Side-chain substitutions at an antibody interface

The target was the large polyvalent protein-associated domain-containing protein of Sodaliphilus pleomorphus, possibly a single domain of it.

Target sequence: MIPEWVKHTWLMLQRLIRDCDYYLGCGNRCAKHLWARDEEAQITEMRKLLAELPDEYKPEWLTSKKIDVYESKMLNLQPVVL

Starting antibody Fv, with heavy (H:) and light (L:) chains each numbered sequentially: VH: EVQLVESGGGLIQPGGSLRLSCAASGFTFSSYAMSWVRQAPGKGLEWVSVIDDRGNIAYADSVKGRFTISRDNSKNTLYLQMSSLRAEDTAVYYCARELDFALDYWGQGTMVTVSS VL: DIQMTQSPFTLSASVGDRVTITCRASQSIFFFLNWYQQKPGKAPKLLIYAADNLQSGVPSRFSGSESGTDFTLTISSLQPEDFATYYCQQSFSSGWTFGQGTKVEIK

Computed backbone of the complex, before any changes:
């Protein structure tokens, strides 16, 4: 039985992911499209939520490495090798 | 109470254009993502497009390039501008509110018929 | 796009029966699966969101479950108002898709 707070966290993570994908695509890198309205704050929230989940409830669709890739692309840092 | 009322449907010839409207009330419209979903007569449901509270937009492949979703938060109204209409676009078009990746309230729909 | 395959296409049942409708996704959608009920001439109504969460105001005889890419809607004791068409819908991918529907009819 998956706790309700875990499901709410998963839903929030998916919203943050959808916003990042839009920002990097059709959103033309405009921060107003992000939930946090700021690139660094968006990435920080994704990491916080992922870290709060117990290992058994980590989502399969979002890893720490995938968040690193979002950070690199959104903040124009050195490319993360895929 | 949440209410969604679609309008603007009608009979149009292939290649024509039509704009659908959805008047929303009973909730803070500007805080919710909104979708269009259509249903051809006697057929199942097909998601068409979404616009969220930050203006992020997605379209089904079947309508990309022909349909444009928009919203006017000052009028609590969702729009669907349809162009280059085809017979397969014939359907009832529903306006629906999105909460947590689900469509929790629906309007009663407006009928669009594309026929010679 | 992710294809959603419902079965059965049509189901005949009597009041009081346990009804089970299944939906299979063509790839993993995790828990991003919703169930809707639609009566003739009416708009769809959300029943279940996030695979197994009952929407507010929906009777407790409705339940959802998942196993891998297989999703199930169960009506524990069918009532007269439950004769309708049921749709599953994935919300994981931006190109949201519905199953073809399952019509539940009076036997």
């Amino acid at each position: 039985m998956i706790p309700e707070w875990v499901k709410h966290t998963w839903l929030m993570l998916q919203r943050l992911i959808r916003d990042c994908d839009y920002y990097l695509g059709c959103g033309n890198r405009c921060a107003k499209h992000l939930w946090a309205r700021d690139e660094e704050a968006q990435i920080t929230e994704m990491r916080k939520l992922l870290a709060e989940l117990p290992d058994e409830y980590k989502p399969e669709w979002l890893t720490s490495k995938k968040i690193d890739v979002y950070e690199s692309k959104m903040l124009n840092l050195q490319p993360v090798v895929l | 109470e949440v209410q969604l009322v679609e309008s603007g449907g009608g009979l149009i010839q292939p290649g024509g254009s039509l704009r659908l409207s959805c008047a929303a009330s009973g909730f803070t419209f500007s805080s919710y993502a909104m979708s269009w979903v259509r249903q051809a007569p006697g057929k199942g449901l097909e998601w068409v497009s979404v616009i969220d509270d930050r203006g992020n937009i997605a379209y089904a492949d079947s309508v990309k390039g022909r349909f444009t979703i928009s919203r006017d938060n000052s009028k609590n109204t969702l729009y669907l501008q349809m162009s280059s209409l085809r017979a397969e676009d014939t359907a009832v078009y529903y306006c629906a509110r999105e909460l947590d990746f689900a469509l929790d309230y629906w309007g009663q729909g407006t009928m669009v018929t594309v026929s010679s | 796009d992710i294809q959603m395959t419902q079965s059965p296409f049509t189901l005949s049942a009597s009041v009081g029966d346990r009804v089970t409708i299944t939906c299979r996704a063509s790839q993993s959608i995790f828990f991003f699966l919703n169930w809707y009920q639609q009566k003739p001439g009416k708009a769809p109504k959300l029943l279940i969101y996030a695979a197994d969460n009952l929407q507010s105001g929906v009777p407790s005889r409705f339940s959802g479950s998942e196993s891998g890419t297989d999703f199930t809607l169960t009506i524990s004791s069918l009532q007269p108002e439950d004769f309708a068409t049921y749709y599953c819908q994935q919300s994981f991918s931006s190109g949201w898709t519905f199953g073809q529907g399952t019509k539940v009819e009076i036997k």

Every structure and binding outcome described here was computed, not measured.

The first candidate was H:E98K/L:D52Q. H:Glu98 had formed a salt bridge with target Arg18, and L:Asp52 another with target Lys7. Given these substitutions, the model expected greatly diminished binding, and the starting design was kept. No reliable binding geometry emerged. Removing both acids, and setting a lysine near an arginine, probably suited this basic surface poorly.

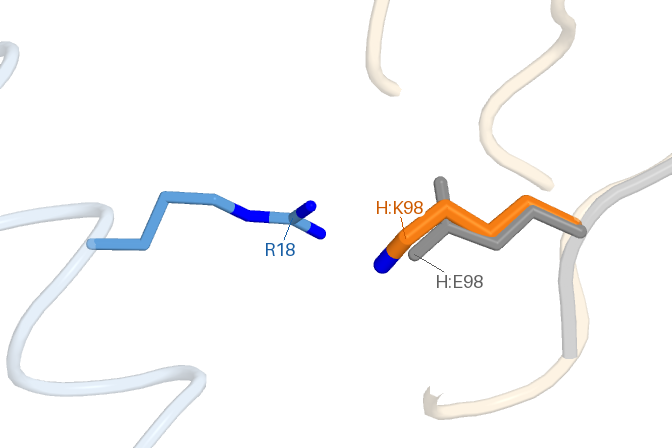
H:E98K near target Arg18, with the variant laid onto the earlier pose, the old side chain gray, the new one orange and the target blue. In every panel, a dashed line is a polar contact in that particular model; some don't hold up in repeat predictions, and the text doesn't count them.

In L:F32W/L:N53V, L:Phe32 had rested against target Leu11, Gln14 and Trp61, while L:Asn53 had hydrogen-bonded to target Glu4 and Lys7. This variant was predicted to be a far weaker binder than the starting design and was discarded. Its placement was uncertain. Tryptophan may have been too bulky, and valine's side chain cannot hydrogen-bond.

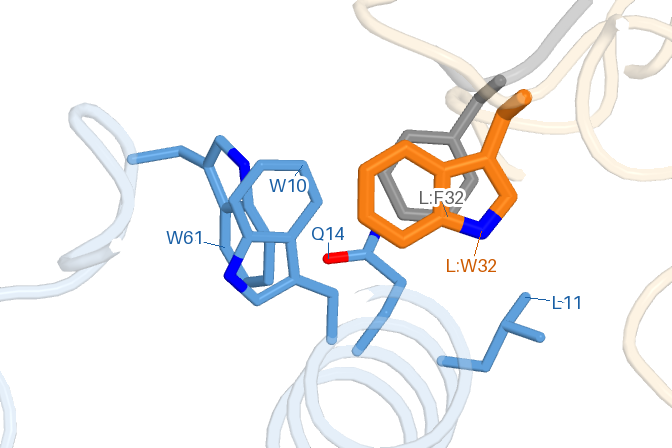
L:F32W with target Trp10, Leu11, Gln14 and Trp61.

H:A58Y changed an alanine in the second heavy-chain loop that had no consistent target contact. It was expected to strengthen the complex and was carried forward. The tyrosine lay against target Tyr22. That added aromatic contact apparently outweighed losing the H:Glu98 salt bridge and a backbone hydrogen bond from H:Arg54 to target His33.

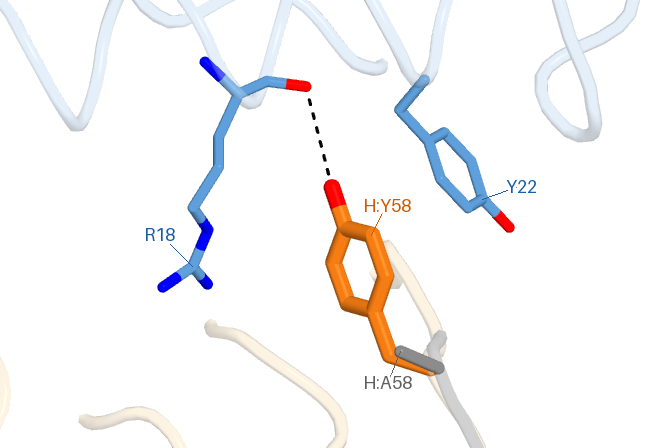
H:A58Y with target Arg18 and Tyr22.

L:F92L replaced a ring that had touched target Gln14 and Trp61, at a position whose backbone hydrogen-bonded to Gln14. Judged against the best design so far, the predicted effect was roughly neutral, and phenylalanine stayed. Leucine kept the backbone bond and the Trp61 contact, suggesting that another sizeable nonpolar side chain could serve here.

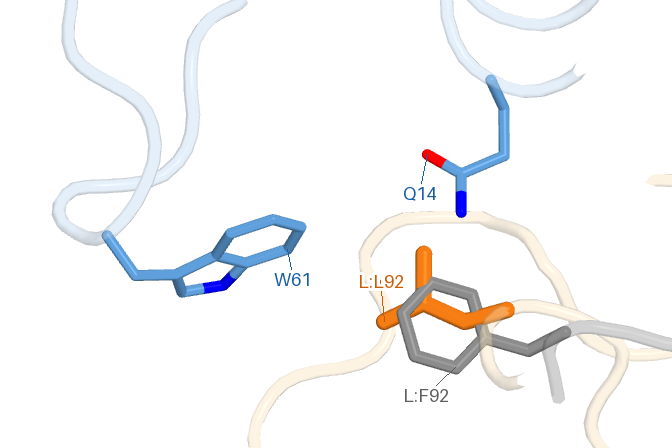
L:F92L with target Gln14 and Trp61.

L:S93G/L:S94Y altered two serines in the third light-chain loop, neither in steady contact with the target. Introducing the pair improved predicted binding, and both were retained. The L:Gly93 backbone hydrogen-bonded to target Arg18, while L:Tyr94 leaned on target Arg18 and Asp21 and hydrogen-bonded to the latter. Glycine may have freed the backbone while tyrosine supplied reach, though their contributions were not separated.

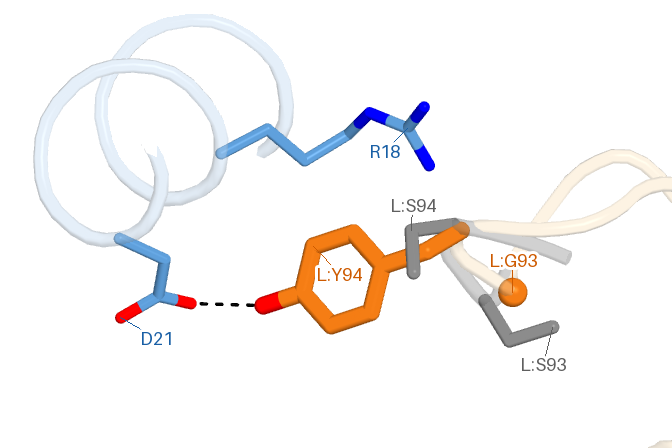
L:S93G/L:S94Y with target Arg18 and Asp21.

Next came L:F31Y/L:Y94Q. L:Phe31 had nestled against target Lys7, Trp10 and Leu11, and L:Tyr94 had engaged Arg18 and Asp21. With these in place, the antibody plausibly bound worse in the model, so neither was kept. L:Tyr31 touched target Ile2 and Trp10, leaving Lys7 and Leu11, and L:Gln94 made only a backbone hydrogen bond to Arg18. Lost packing at either site could explain the decline.

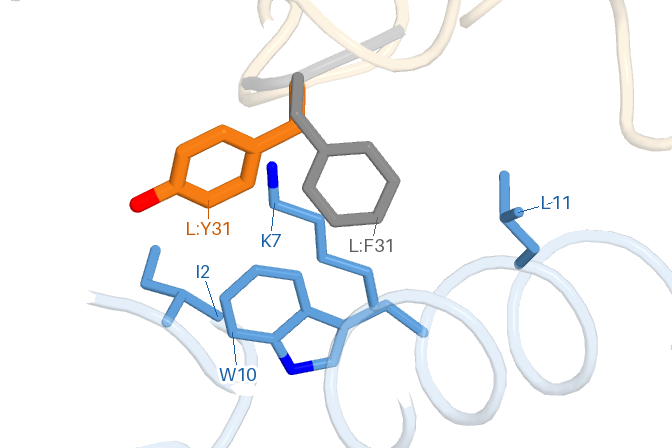
L:F31Y with target Ile2, Lys7, Trp10 and Leu11.

In H:R54E/H:I57A, H:Arg54 had formed a salt bridge with target Asp19 and contacted target His33, Leu34 and Trp35. The H:Ile57 backbone had hydrogen-bonded to target Tyr22. The model expected much diminished binding, and the candidate was dropped. It could not be placed with confidence. A likely cause was repulsion between the new glutamate and Asp19, although the alanine may have contributed.

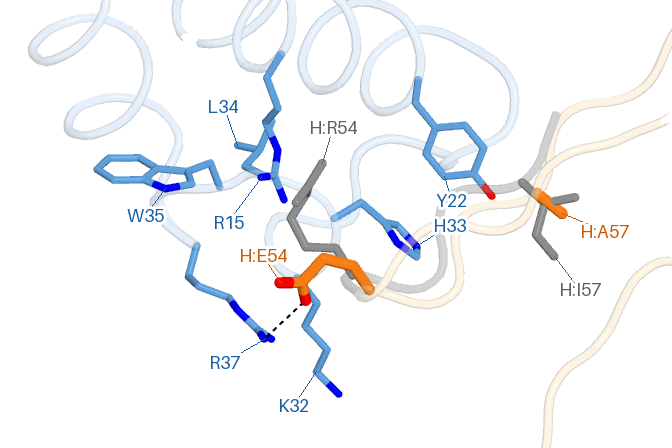
H:R54E/H:I57A with target residues including Arg15, Tyr22, His33, Leu34 and Trp35.

H:D53A/L:A50R replaced an aspartate that had grazed target Arg37 and an alanine whose backbone had hydrogen-bonded to target Lys7. The variant was a much weaker predicted binder than the best design so far and was set aside. H:Ala53 made no lasting contact, L:Arg50 touched target Leu11 without the Lys7 bond, and H:Arg54 lost contacts with target His33 and Leu34. Both substitutions made the binder more positive near basic residues, which probably hurt.

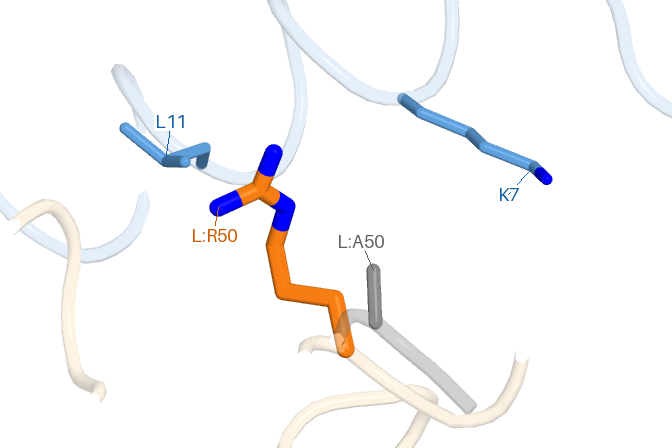
L:A50R with target Lys7 and Leu11.

H:F101N/L:F31Y changed two rings. H:Phe101 had covered target Leu11, Gln14, Arg15 and Arg18, and L:Phe31 had met Lys7, Trp10 and Leu11. The pair was expected to weaken the complex and was not adopted. H:Asn101 retained Leu11 and hydrogen-bonded to Gln14 but left both arginines, while L:Tyr31 again touched only Ile2 and Trp10. The new polar contacts seemingly did not repay the lost packing.

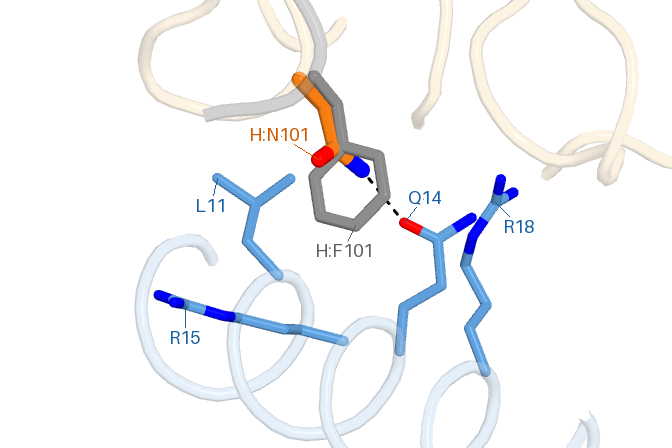
H:F101N with target Leu11, Gln14, Arg15 and Arg18.

In L:F32T/L:F92Y, both phenylalanines had contacted target Gln14 and Trp61, and L:Phe32 also Leu11. The predicted effect was an improvement, and this became the best design so far. L:Thr32, L:Tyr92 and the unchanged L:Phe30 all met target Trp10, and L:Tyr92 both touched and hydrogen-bonded to Trp61. The smaller threonine may have let the neighboring rings settle around Trp10, but neither substitution was tested alone.

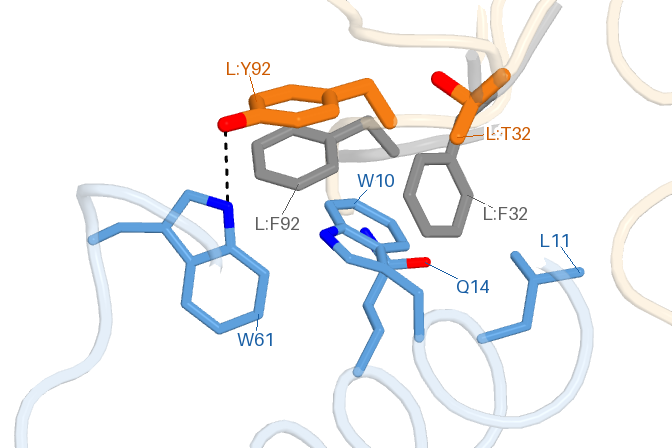
L:F32T/L:F92Y with target Trp10, Leu11, Gln14 and Trp61.

H:R54G/H:N56L followed. H:Arg54 now stretched along target Arg15, Asp19, His33, Leu34, Trp35 and Arg37, and H:Asn56 hydrogen-bonded to Asp19 and His33 and touched Tyr22. Introducing these substitutions brought a steep decline in predicted binding, so both were rejected. Glycine kept only a backbone bond to His33, and leucine lay against target Arg18 and Tyr22. Asp19 had lost both polar partners, a likely reason for the drop.

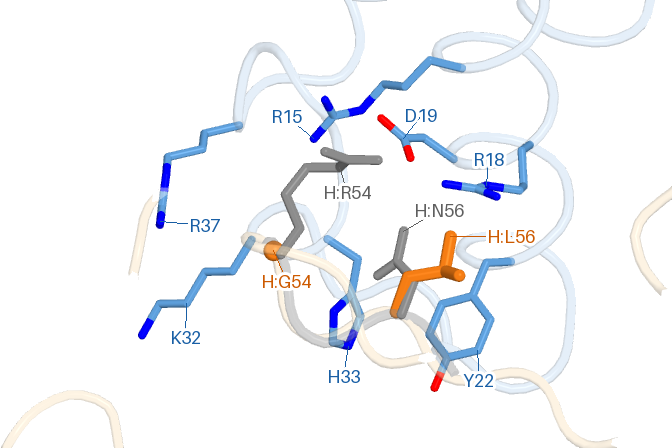
H:R54G/H:N56L with target residues including Arg15, Arg18, Asp19, Tyr22 and His33.

In L:F31Y/L:Y92D, L:Phe31 had contacted target Ile2, Lys7, Trp10 and Leu11, and L:Tyr92 had spanned Trp10 and Trp61. With both in place, the binder plausibly bound far worse in the model, and the pair was abandoned. L:Tyr31 lost Leu11, and L:Asp92 merely brushed target Gln14. A short, charged side chain was probably a poor partner for two tryptophans.

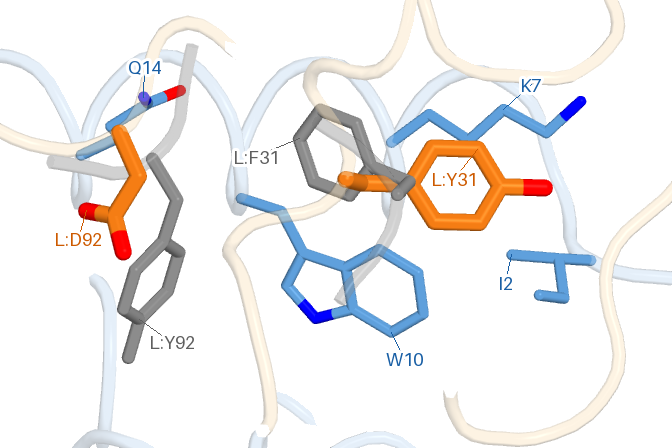
L:F31Y/L:Y92D with target Ile2, Lys7, Trp10 and Gln14, the old binder laid onto the new pose.

L:N53S/L:Y92S replaced the asparagine bonded to target Glu4 and Lys7 and the tyrosine lying against Trp10 and Trp61. The model expected diminished binding, and the best design so far stood. L:Ser53 preserved both hydrogen bonds, whereas L:Ser92 had no stable contact, pointing to the missing ring as the likelier cause.

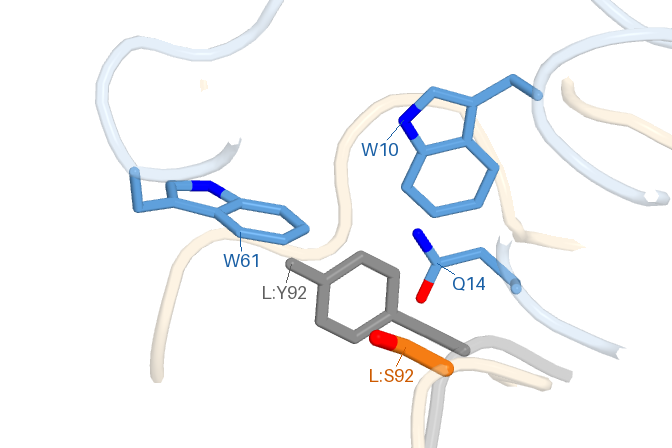
L:Y92S with target Trp10, Gln14 and Trp61.

H:R54G/H:Y58R removed the arginine paired with target Asp19 and the tyrosine that had touched target Tyr22 and hydrogen-bonded to the Arg18 backbone. This variant was predicted to be a weaker binder and was not kept. Glycine again held only its backbone bond to target His33, and H:Arg58 brought positive charge close to Arg18. Lost contacts and repulsion may both have mattered.

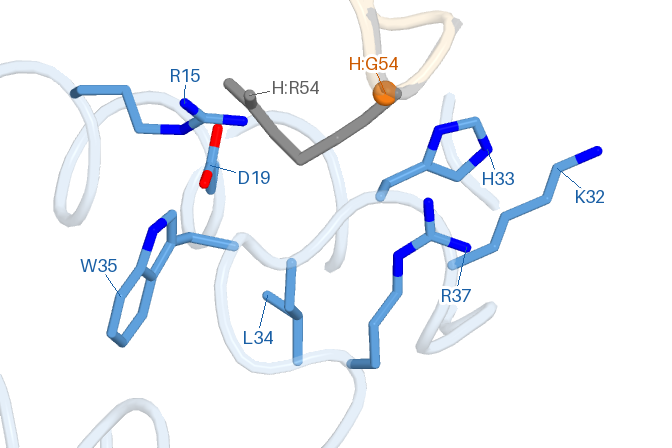
H:R54G with target residues including Arg15, Asp19, His33, Trp35 and Arg37.

In H:I57T/L:Y92F, H:Ile57 had only skimmed target Tyr22, while L:Tyr92 had contacted both Trp10 and Trp61. These substitutions were expected to leave the complex about unchanged and were not carried forward. Threonine was equally peripheral, and phenylalanine still touched both tryptophans without the Trp61 hydrogen bond. The ring thus appeared to matter more than its hydroxyl.

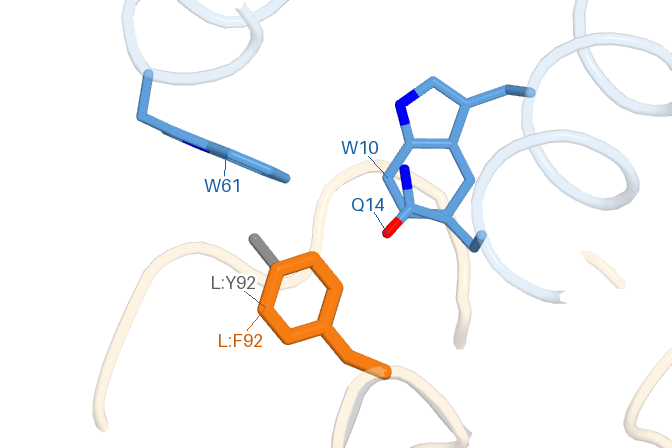
L:Y92F with target Trp10, Gln14 and Trp61.

The best design overall combined H:A58Y with L:F32T/L:F92Y/L:S93G/L:S94Y. It was predicted to bind far better than the starting antibody, with a confidently modelled interface.

Final sequence: VH: EVQLVESGGGLIQPGGSLRLSCAASGFTFSSYAMSWVRQAPGKGLEWVSVIDDRGNIYYADSVKGRFTISRDNSKNTLYLQMSSLRAEDTAVYYCARELDFALDYWGQGTMVTVSS VL: DIQMTQSPFTLSASVGDRVTITCRASQSIFFTLNWYQQKPGKAPKLLIYAADNLQSGVPSRFSGSESGTDFTLTISSLQPEDFATYYCQQSYGYGWTFGQGTKVEIK

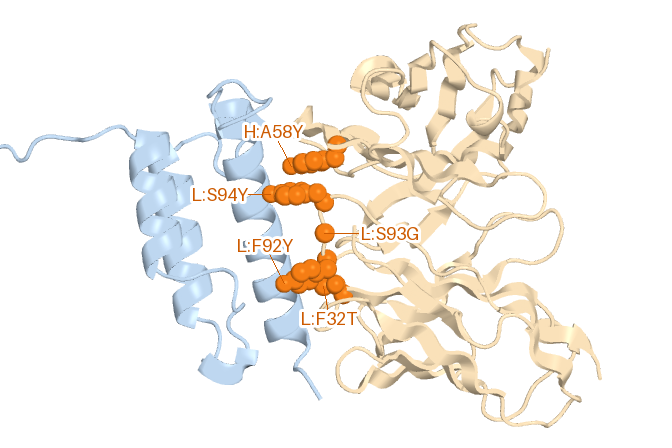
The whole final complex, with the target pale blue, the binder pale orange and side chains differing from the start as orange spheres.

The predictions favored nonpolar cover for target Ile2, Trp10, Leu11 and Trp61, supplied by L:Phe30, L:Phe31, H:Phe101 and a tyrosine or phenylalanine at L:92, alongside a small threonine at L:32. They also favored tyrosines at H:58, against target Tyr22, and at L:94, against target Arg18 and Asp21, with glycine at L:93. The favored polar arrangement placed H:Arg54 and H:Asn56 at target Asp19 and His33, H:Asp100 at Arg15, L:Asp52 at Lys7, and a hydrogen-bonding side chain at L:53 beside Glu4 and Lys7.

The predictions disfavored added positive charge near target Lys7 or Arg18, loss of H:Arg54, small polar residues at L:92 or H:101, tryptophan at L:32 and tyrosine at L:31. Each of these was tested only alongside another substitution, so the individual penalties remained inferences.